# Mutating a minibinder against a Microbacterium transferase

The target is a transferase from Microbacterium, possibly a single domain of it.

Target sequence: MGKNYIDIENDQGETLRYRKHANGRGLIAHGAKVHASALVEAGAYVEPGVRVAEGAFIGKGVWIESGVIIGPGARIAPHAHVGPDAVIGGNAKIGIRCEIGAGAKVAPGSILPDDESVAAGKTLITDRRGLRHIA

Starting minibinder: MNKKNYEELIEFLKKRDPKLAEKIERIWKKSDYDMPPSALVTLERGGKERNFALSPLKLAYGKKDLKYFMKIFKREKKRGAKFSVEEL

A model of the two together, with the target as the first chain:
């Protein structure tokens, strides 16, 4: 069958429709808004209500839950998880296998090293020297 | 020892559908479980398809997906469902 989408059942018994993004072939849920210039690699999932701005990079196997906002030029390395309603500021760099909790905020330009996390509801700010500040 | 959720799923499947378990392990093993792709499991019964995306990393974030899939698998296997898998 020549469908341009795939329906995937989630743990709520809900079937969500995904389309492959032209730039990178990652899965974009119906109801997400992803700029055409953003690279979303194969194996990534962008759930409903997500917005991904121009020039962003979403690495392979990344899971971006509903309502997340990804700022321009932000880079999310492979297999990171971004919880619901989190905000990733422009040009932020999220490392491999990072976990961004629900509602967490990563300030523009901030760097989160591989395998690190930002707790739900918390804000990460990295100054120009790379020092972390979580509030 | 703490067992990762994806290992629990594989052991569950080995007992019930060893060929499916082997295929899923092969997909996940491509990166030696470091950055594995998702396995897309398709359940087919009566001409209807249901798709589930299984990733060791996504499973690590919680047992909800694991418990849901295992419940559906047991129920639908008894009803004669056929399962196939491909790399997502």

All structures and binding outcomes here are computational predictions, and none has been measured.

## Trial 1: A53Q/G62N

This pair of binder mutations gave a predicted gain over the starting design. In the binder's second strand, A53 had touched target I8 and Y45, whereas Q53 rested on Y45 alone. The hydrogen bond to target Y45 also passed from binder S38 to S55. Loop position 62 made no lasting contact as either residue, though replacing a glycine can restrict the backbone. Neither mutation could be credited separately, and both were carried forward in the current lead.

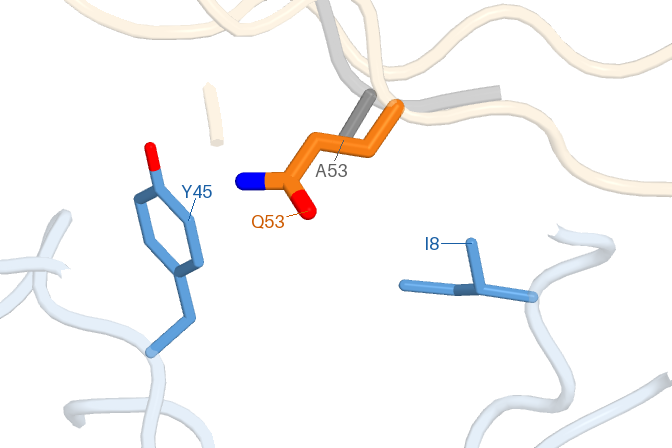
A53Q beside target I8 and Y45, with the old side chain gray, the new one orange and target residues blue. The close-ups each come from a single predicted structure, whose polar contacts are dashed; the text goes by what most predictions agree on, which may be fewer bonds.

## Trial 2: Q53I/Y68R

Predicted binding was reduced relative to the current lead. I53 reached target I8 as well as Y45, but binder S55 lost its hydrogen bond to Y45. In the fourth helix, Y68 had hydrogen-bonded to target E9 and lain against E9, N10, D11 and G13. R68 exchanged all that for a salt bridge with E9. Either mutation could have been responsible.

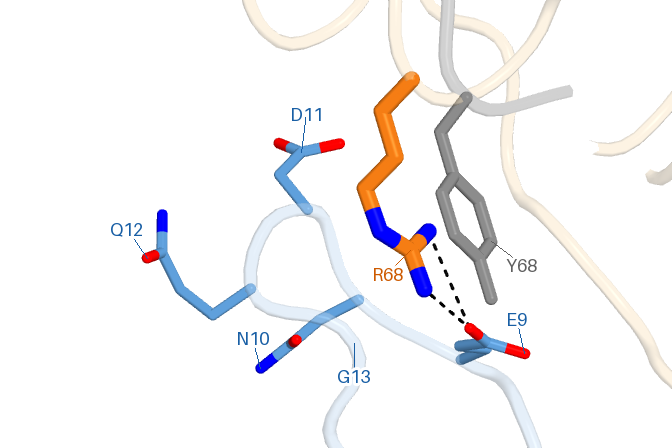
Y68R with target E9, N10, D11, Q12 and G13.

## Trial 3: K58F/Y68R

This variant came out far behind in the prediction. K58, in the binder's third helix, had lain against target Y45 and W63 while forming a salt bridge with E47. Phenylalanine kept the aromatic contacts but had no charge to offer E47. R68 paired with target E9, touched D11 and hydrogen-bonded to the N10 backbone, yet missed G13. The lost charge pair and the lost tyrosine ring were both plausible costs.

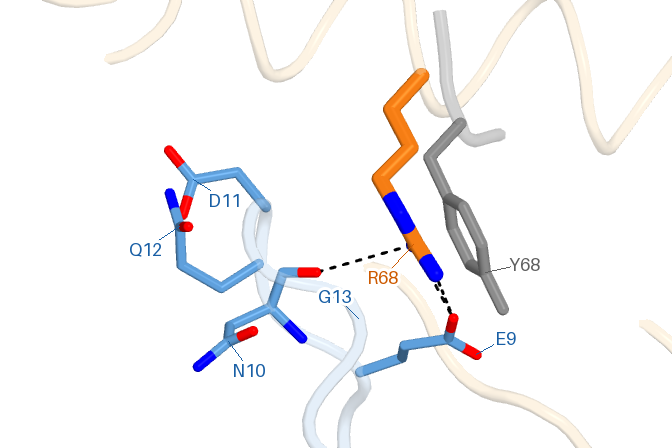
Y68R near the target stretch from E9 to G13.

## Trial 4: D34H/L40K

The prediction showed a large loss. Binder loop residue D34 had only grazed target R97, and histidine made fuller contact, though it gave up the negative charge. In the first strand, L40 had covered target I6 and I8, while K40 reached only I8. Binder N51 also slipped off I6. A charged residue probably suited this hydrophobic patch poorly, but D34H may have contributed.

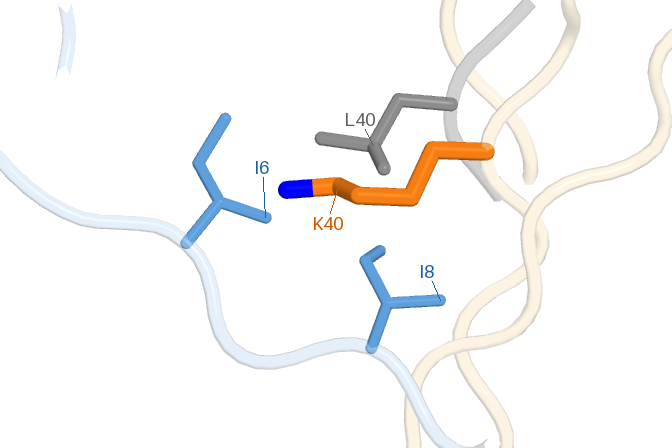
L40K next to target I6 and I8.

## Trial 5: F52V/L57M

This design was expected to be a much weaker binder. F52, in the second strand, had rested against target E9, and the smaller valine hardly reached I8 or E9. In the third helix, M57 kept the leucine's contacts with target W63 and H79 and added A80 and H81. That wider reach did not rescue the pair. Losing the phenyl ring may have mattered, as may exchanging leucine for a more flexible chain.

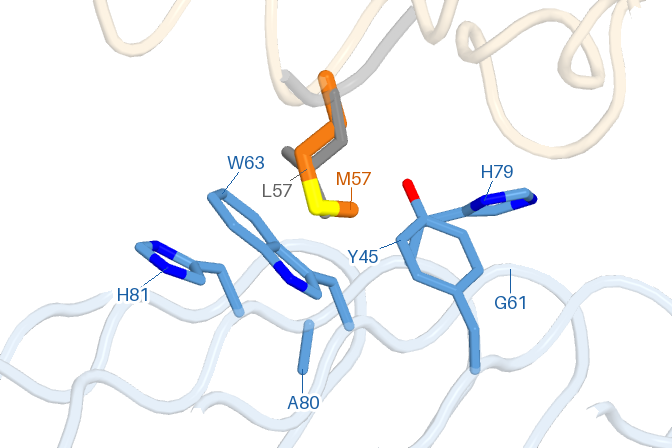
L57M among target Y45, G61, W63, H79, A80 and H81.

## Trial 6: L40Q/R50M

Predicted binding fell sharply. The variant could not be placed reliably on the target, so its contacts were unknown. The mutations removed the leucine that had covered target I6 and I8, and the second-strand arginine that had formed a salt bridge with target E9. Weakening both strands' hold together could explain the result.

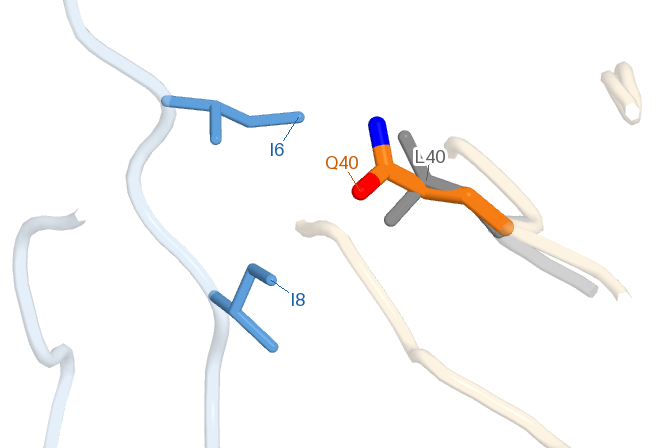
L40Q by target I6 and I8, with the variant laid onto the earlier design's pose.

## Trial 7: D32E/Q53N

Predicted binding was essentially unchanged, and the current lead stayed. In a binder loop, E32 preserved the aspartate's salt bridge with target K60 and added a hydrogen bond from its backbone to H79. N53, shorter than glutamine, only skimmed target I8 and Y45. The two changes may each have been neutral, or may have offset one another.

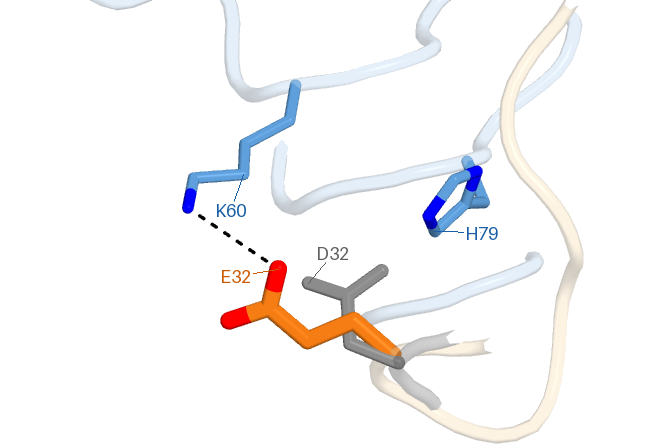
D32E with target K60 and H79.

## Trial 8: Q53I

Alone, this mutation was a predicted loss. Isoleucine added contact with target I8 and kept Y45, but binder L40 lost touch with I8, and binder K58 lost its salt bridge with target E47. The branched side chain may have unsettled its neighbors, so that adding a hydrophobic contact here cost more than it supplied.

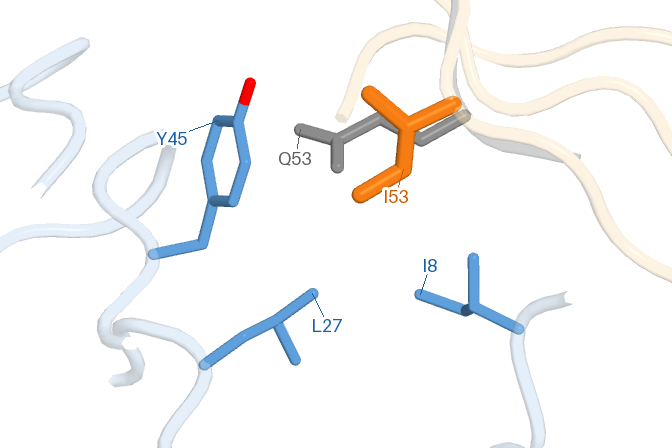
Q53I near target I8, L27 and Y45.

## Trial 9: Y68R

The single mutant came out far behind the current lead in the prediction. R68 formed a salt bridge with target E9, touched D11 and hydrogen-bonded to the N10 backbone. Arginine looked like a good match for this acidic stretch, but the tyrosine's broad fit against N10 and G13 was apparently worth more. Y68R could therefore have explained much of the loss in trial 3. The contacts did not show why it had been less damaging alongside Q53I.

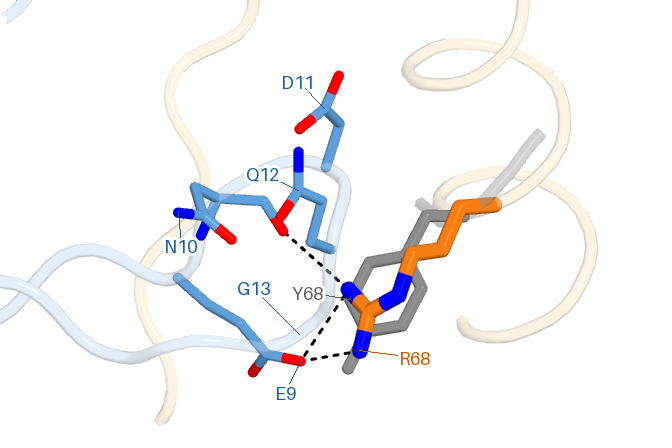
Y68R alongside target E9, N10, D11, Q12 and G13.

## Trial 10: L57A/L88N

Together these mutations greatly reduced predicted binding. Alanine at 57 was too short to keep the leucine's contacts with target W63 and H79. At the binder's C-terminus, L88 had leaned on target L27, while asparagine merely brushed L27 and G43. Both changes removed hydrophobic contact, and the cost could not be divided between them.

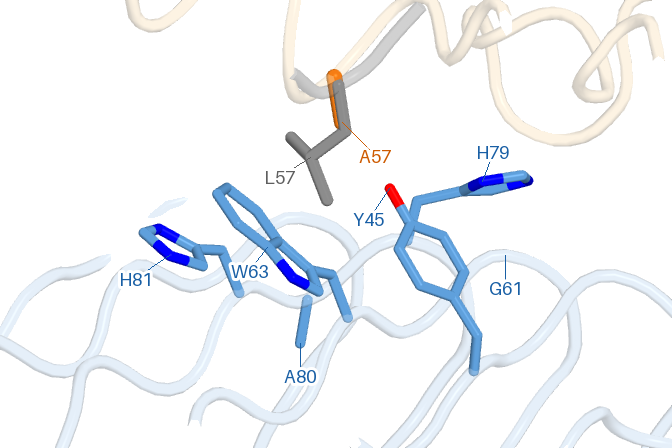
L57A with target Y45, G61, W63, H79, A80 and H81.

## Trial 11: M35N/L57F

The result was a large predicted loss. Binder loop residue 35 went from touching target H79 as methionine to touching K60 as asparagine, and F57 kept H79 but lost W63. The binder shifted on the target, and its Y33 came away from target P78, H79 and I96. New contacts elsewhere did not compensate. The bulkier ring, the more polar loop residue, or both may have disturbed the fit.

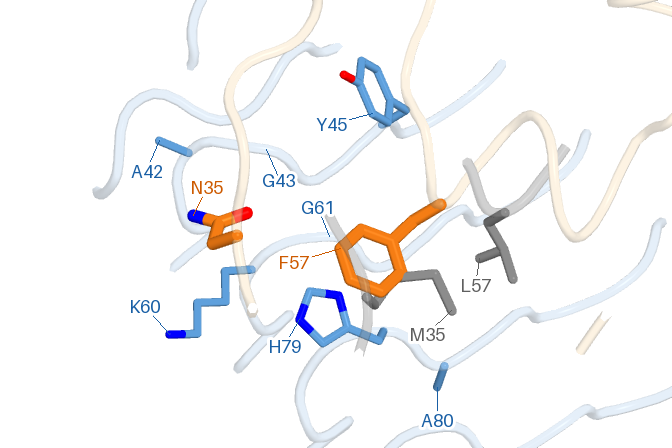
L57F and M35N with target A42, G43, Y45, K60, G61, H79 and A80.

## Trial 12: Q53S/D65R

This variant was expected to be a far weaker binder. S53 touched and hydrogen-bonded to target Y45, while binder S55 lost its own bond to that residue. In the fourth helix, D65 had sat near the like-charged target D11. R65 removed that pairing and touched D11, but formed no salt bridge, and binder K64 lost contact with D11. Both changes looked reasonable locally, and the contacts did not readily explain so large a drop.

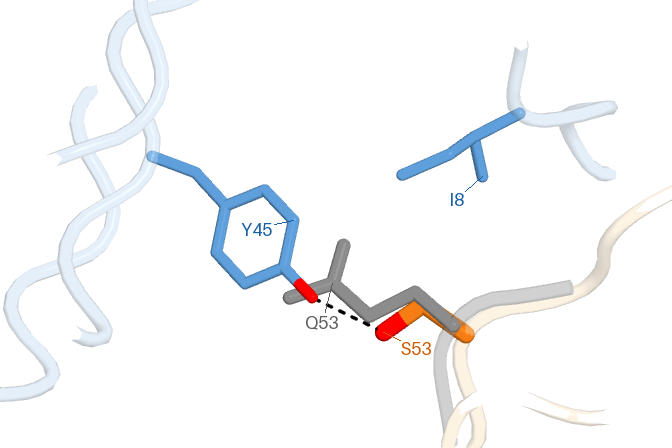
Q53S beside target I8 and Y45.

## Trial 13: P37S

Predicted binding was reduced. Neither proline nor serine at this binder loop position made a lasting contact with the target, so the contacts offered no explanation. Proline restricts the backbone and may have helped hold the nearby Y33 and M35 in place.

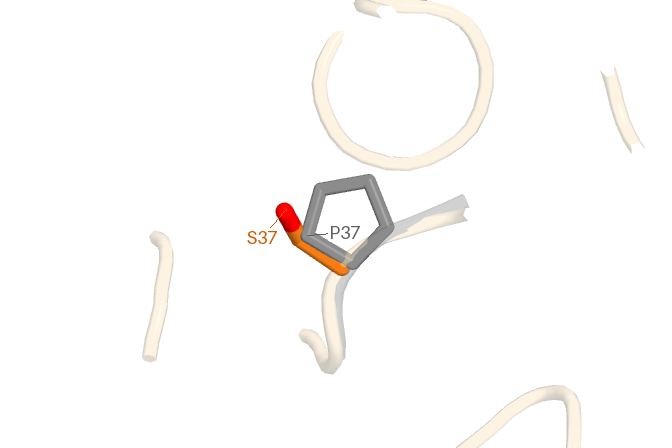
P37S, with no target residue close enough to be drawn.

## Trial 14: Y61K

This mutation improved predicted binding and was carried forward into the current lead. In the third helix, lysine lay against target W63 and H81, just as tyrosine had, so a change of partners did not explain the gain. Lysine's long aliphatic stem can lie along rings, and its charge may have suited the nearby target E65 and E99, although no salt bridge was seen.

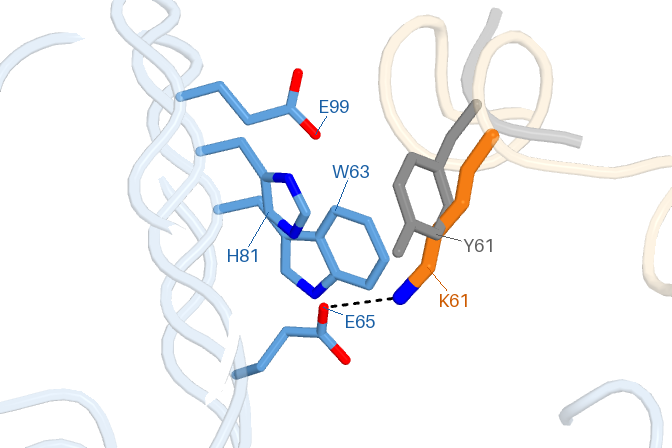
Y61K among target W63, E65, H81 and E99.

## Trial 15: K61P

Against the updated lead, this was a large predicted loss. Proline kept neither of the lysine's contacts with target W63 and H81, and binder D32 lost a hydrogen bond to target H79. Proline lacks the reach of lysine or tyrosine, and having no backbone NH, it may also have distorted the helix.

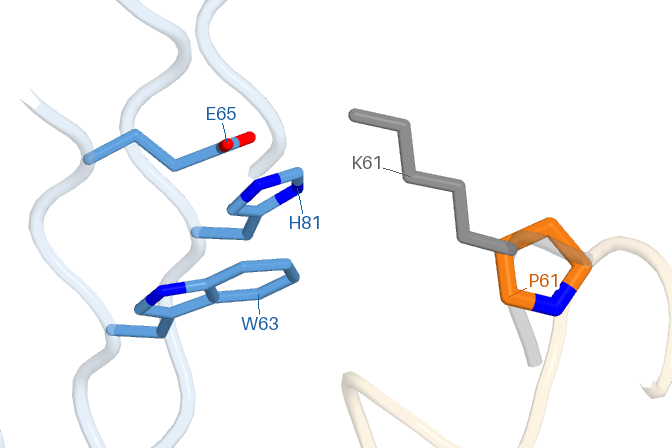
K61P near target W63, E65 and H81.

## Trial 16: Y68R

With K61 present, this mutation again came out far behind in the prediction. Arginine made the same salt bridge with target E9 and hydrogen bond to the N10 backbone, without reproducing the tyrosine's fit against N10 and G13. Elsewhere, binder K61 lost contact with target W63. The repeat supported the inference that this site favored the ring over a complementary charge.

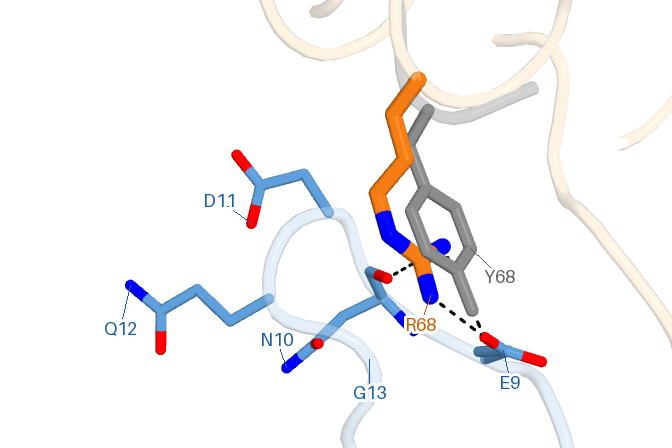
Y68R facing the target segment from E9 to G13.

## Trial 17: N51R

The variant was expected to be a weaker binder than the current lead. In the second strand, N51 had nestled against target I6 and I8 and hydrogen-bonded to the D7 backbone. Arginine retained only the hydrogen bond between its own backbone and that of target E9, and binder L40 lost contact with I6. The compact amide probably fitted this strand edge better than a long, charged chain.

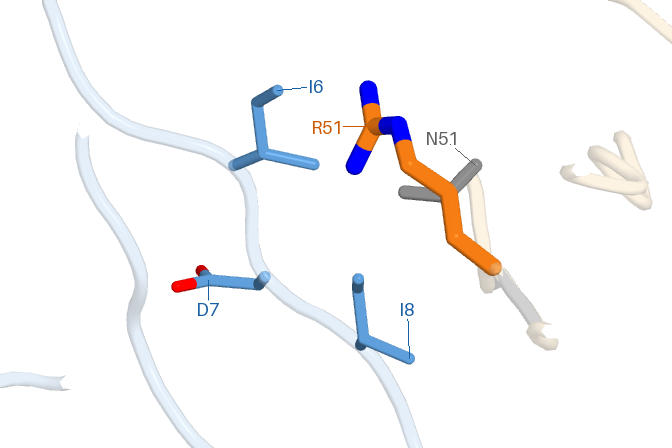
N51R with target I6, D7 and I8.

## The best design

The best design was the lead from trial 14, carrying A53Q/Y61K/G62N. It was expected to be a much stronger binder than the starting design, and its interface was modelled with confidence.

Final sequence: MNKKNYEELIEFLKKRDPKLAEKIERIWKKSDYDMPPSALVTLERGGKERNFQLSPLKLAKNKKDLKYFMKIFKREKKRGAKFSVEEL

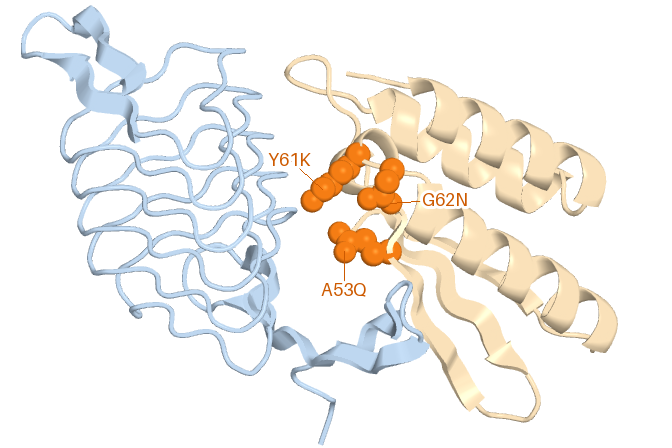
The whole final complex, with the target pale blue, the binder pale orange and side chains that differ from the start as orange spheres.

## What the predictions favor for this target

Along the target's I6 to G13 stretch, the predictions favored close fit. Binder N51 supplied a small amide for the D7 backbone, and Y68 a ring that lay across E9, N10, D11 and G13. Arginine was worse at both positions. Hydrophobic L40 covered target I6 and I8, while positive R50 and aromatic F52 met E9, though these were only replaced in double mutants.

Around target Y45, W63 and H81, the best design used long side chains with polar tips: Q53 on Y45, K58 across Y45 and W63 with its charge at E47, and K61 on W63 and H81. Lysine at 61 was the only gain traced to a single mutation. Binder S55 added a hydrogen bond to Y45, and L57 sat against W63. Every variant replacing that leucine fared much worse, although each carried a second mutation.

At the edges, the modelled interface used an acidic residue at binder 32 for target K60, aromatic Y33 for P78, H79 and I96, and hydrophobic M35 and L88 for H79 and L27, respectively. The predictions favored keeping P37 despite its lack of contact, and avoiding isoleucine at 53 and proline at 61. A new salt bridge or hydrophobic contact was not enough for a predicted gain when it came at the expense of the existing fit.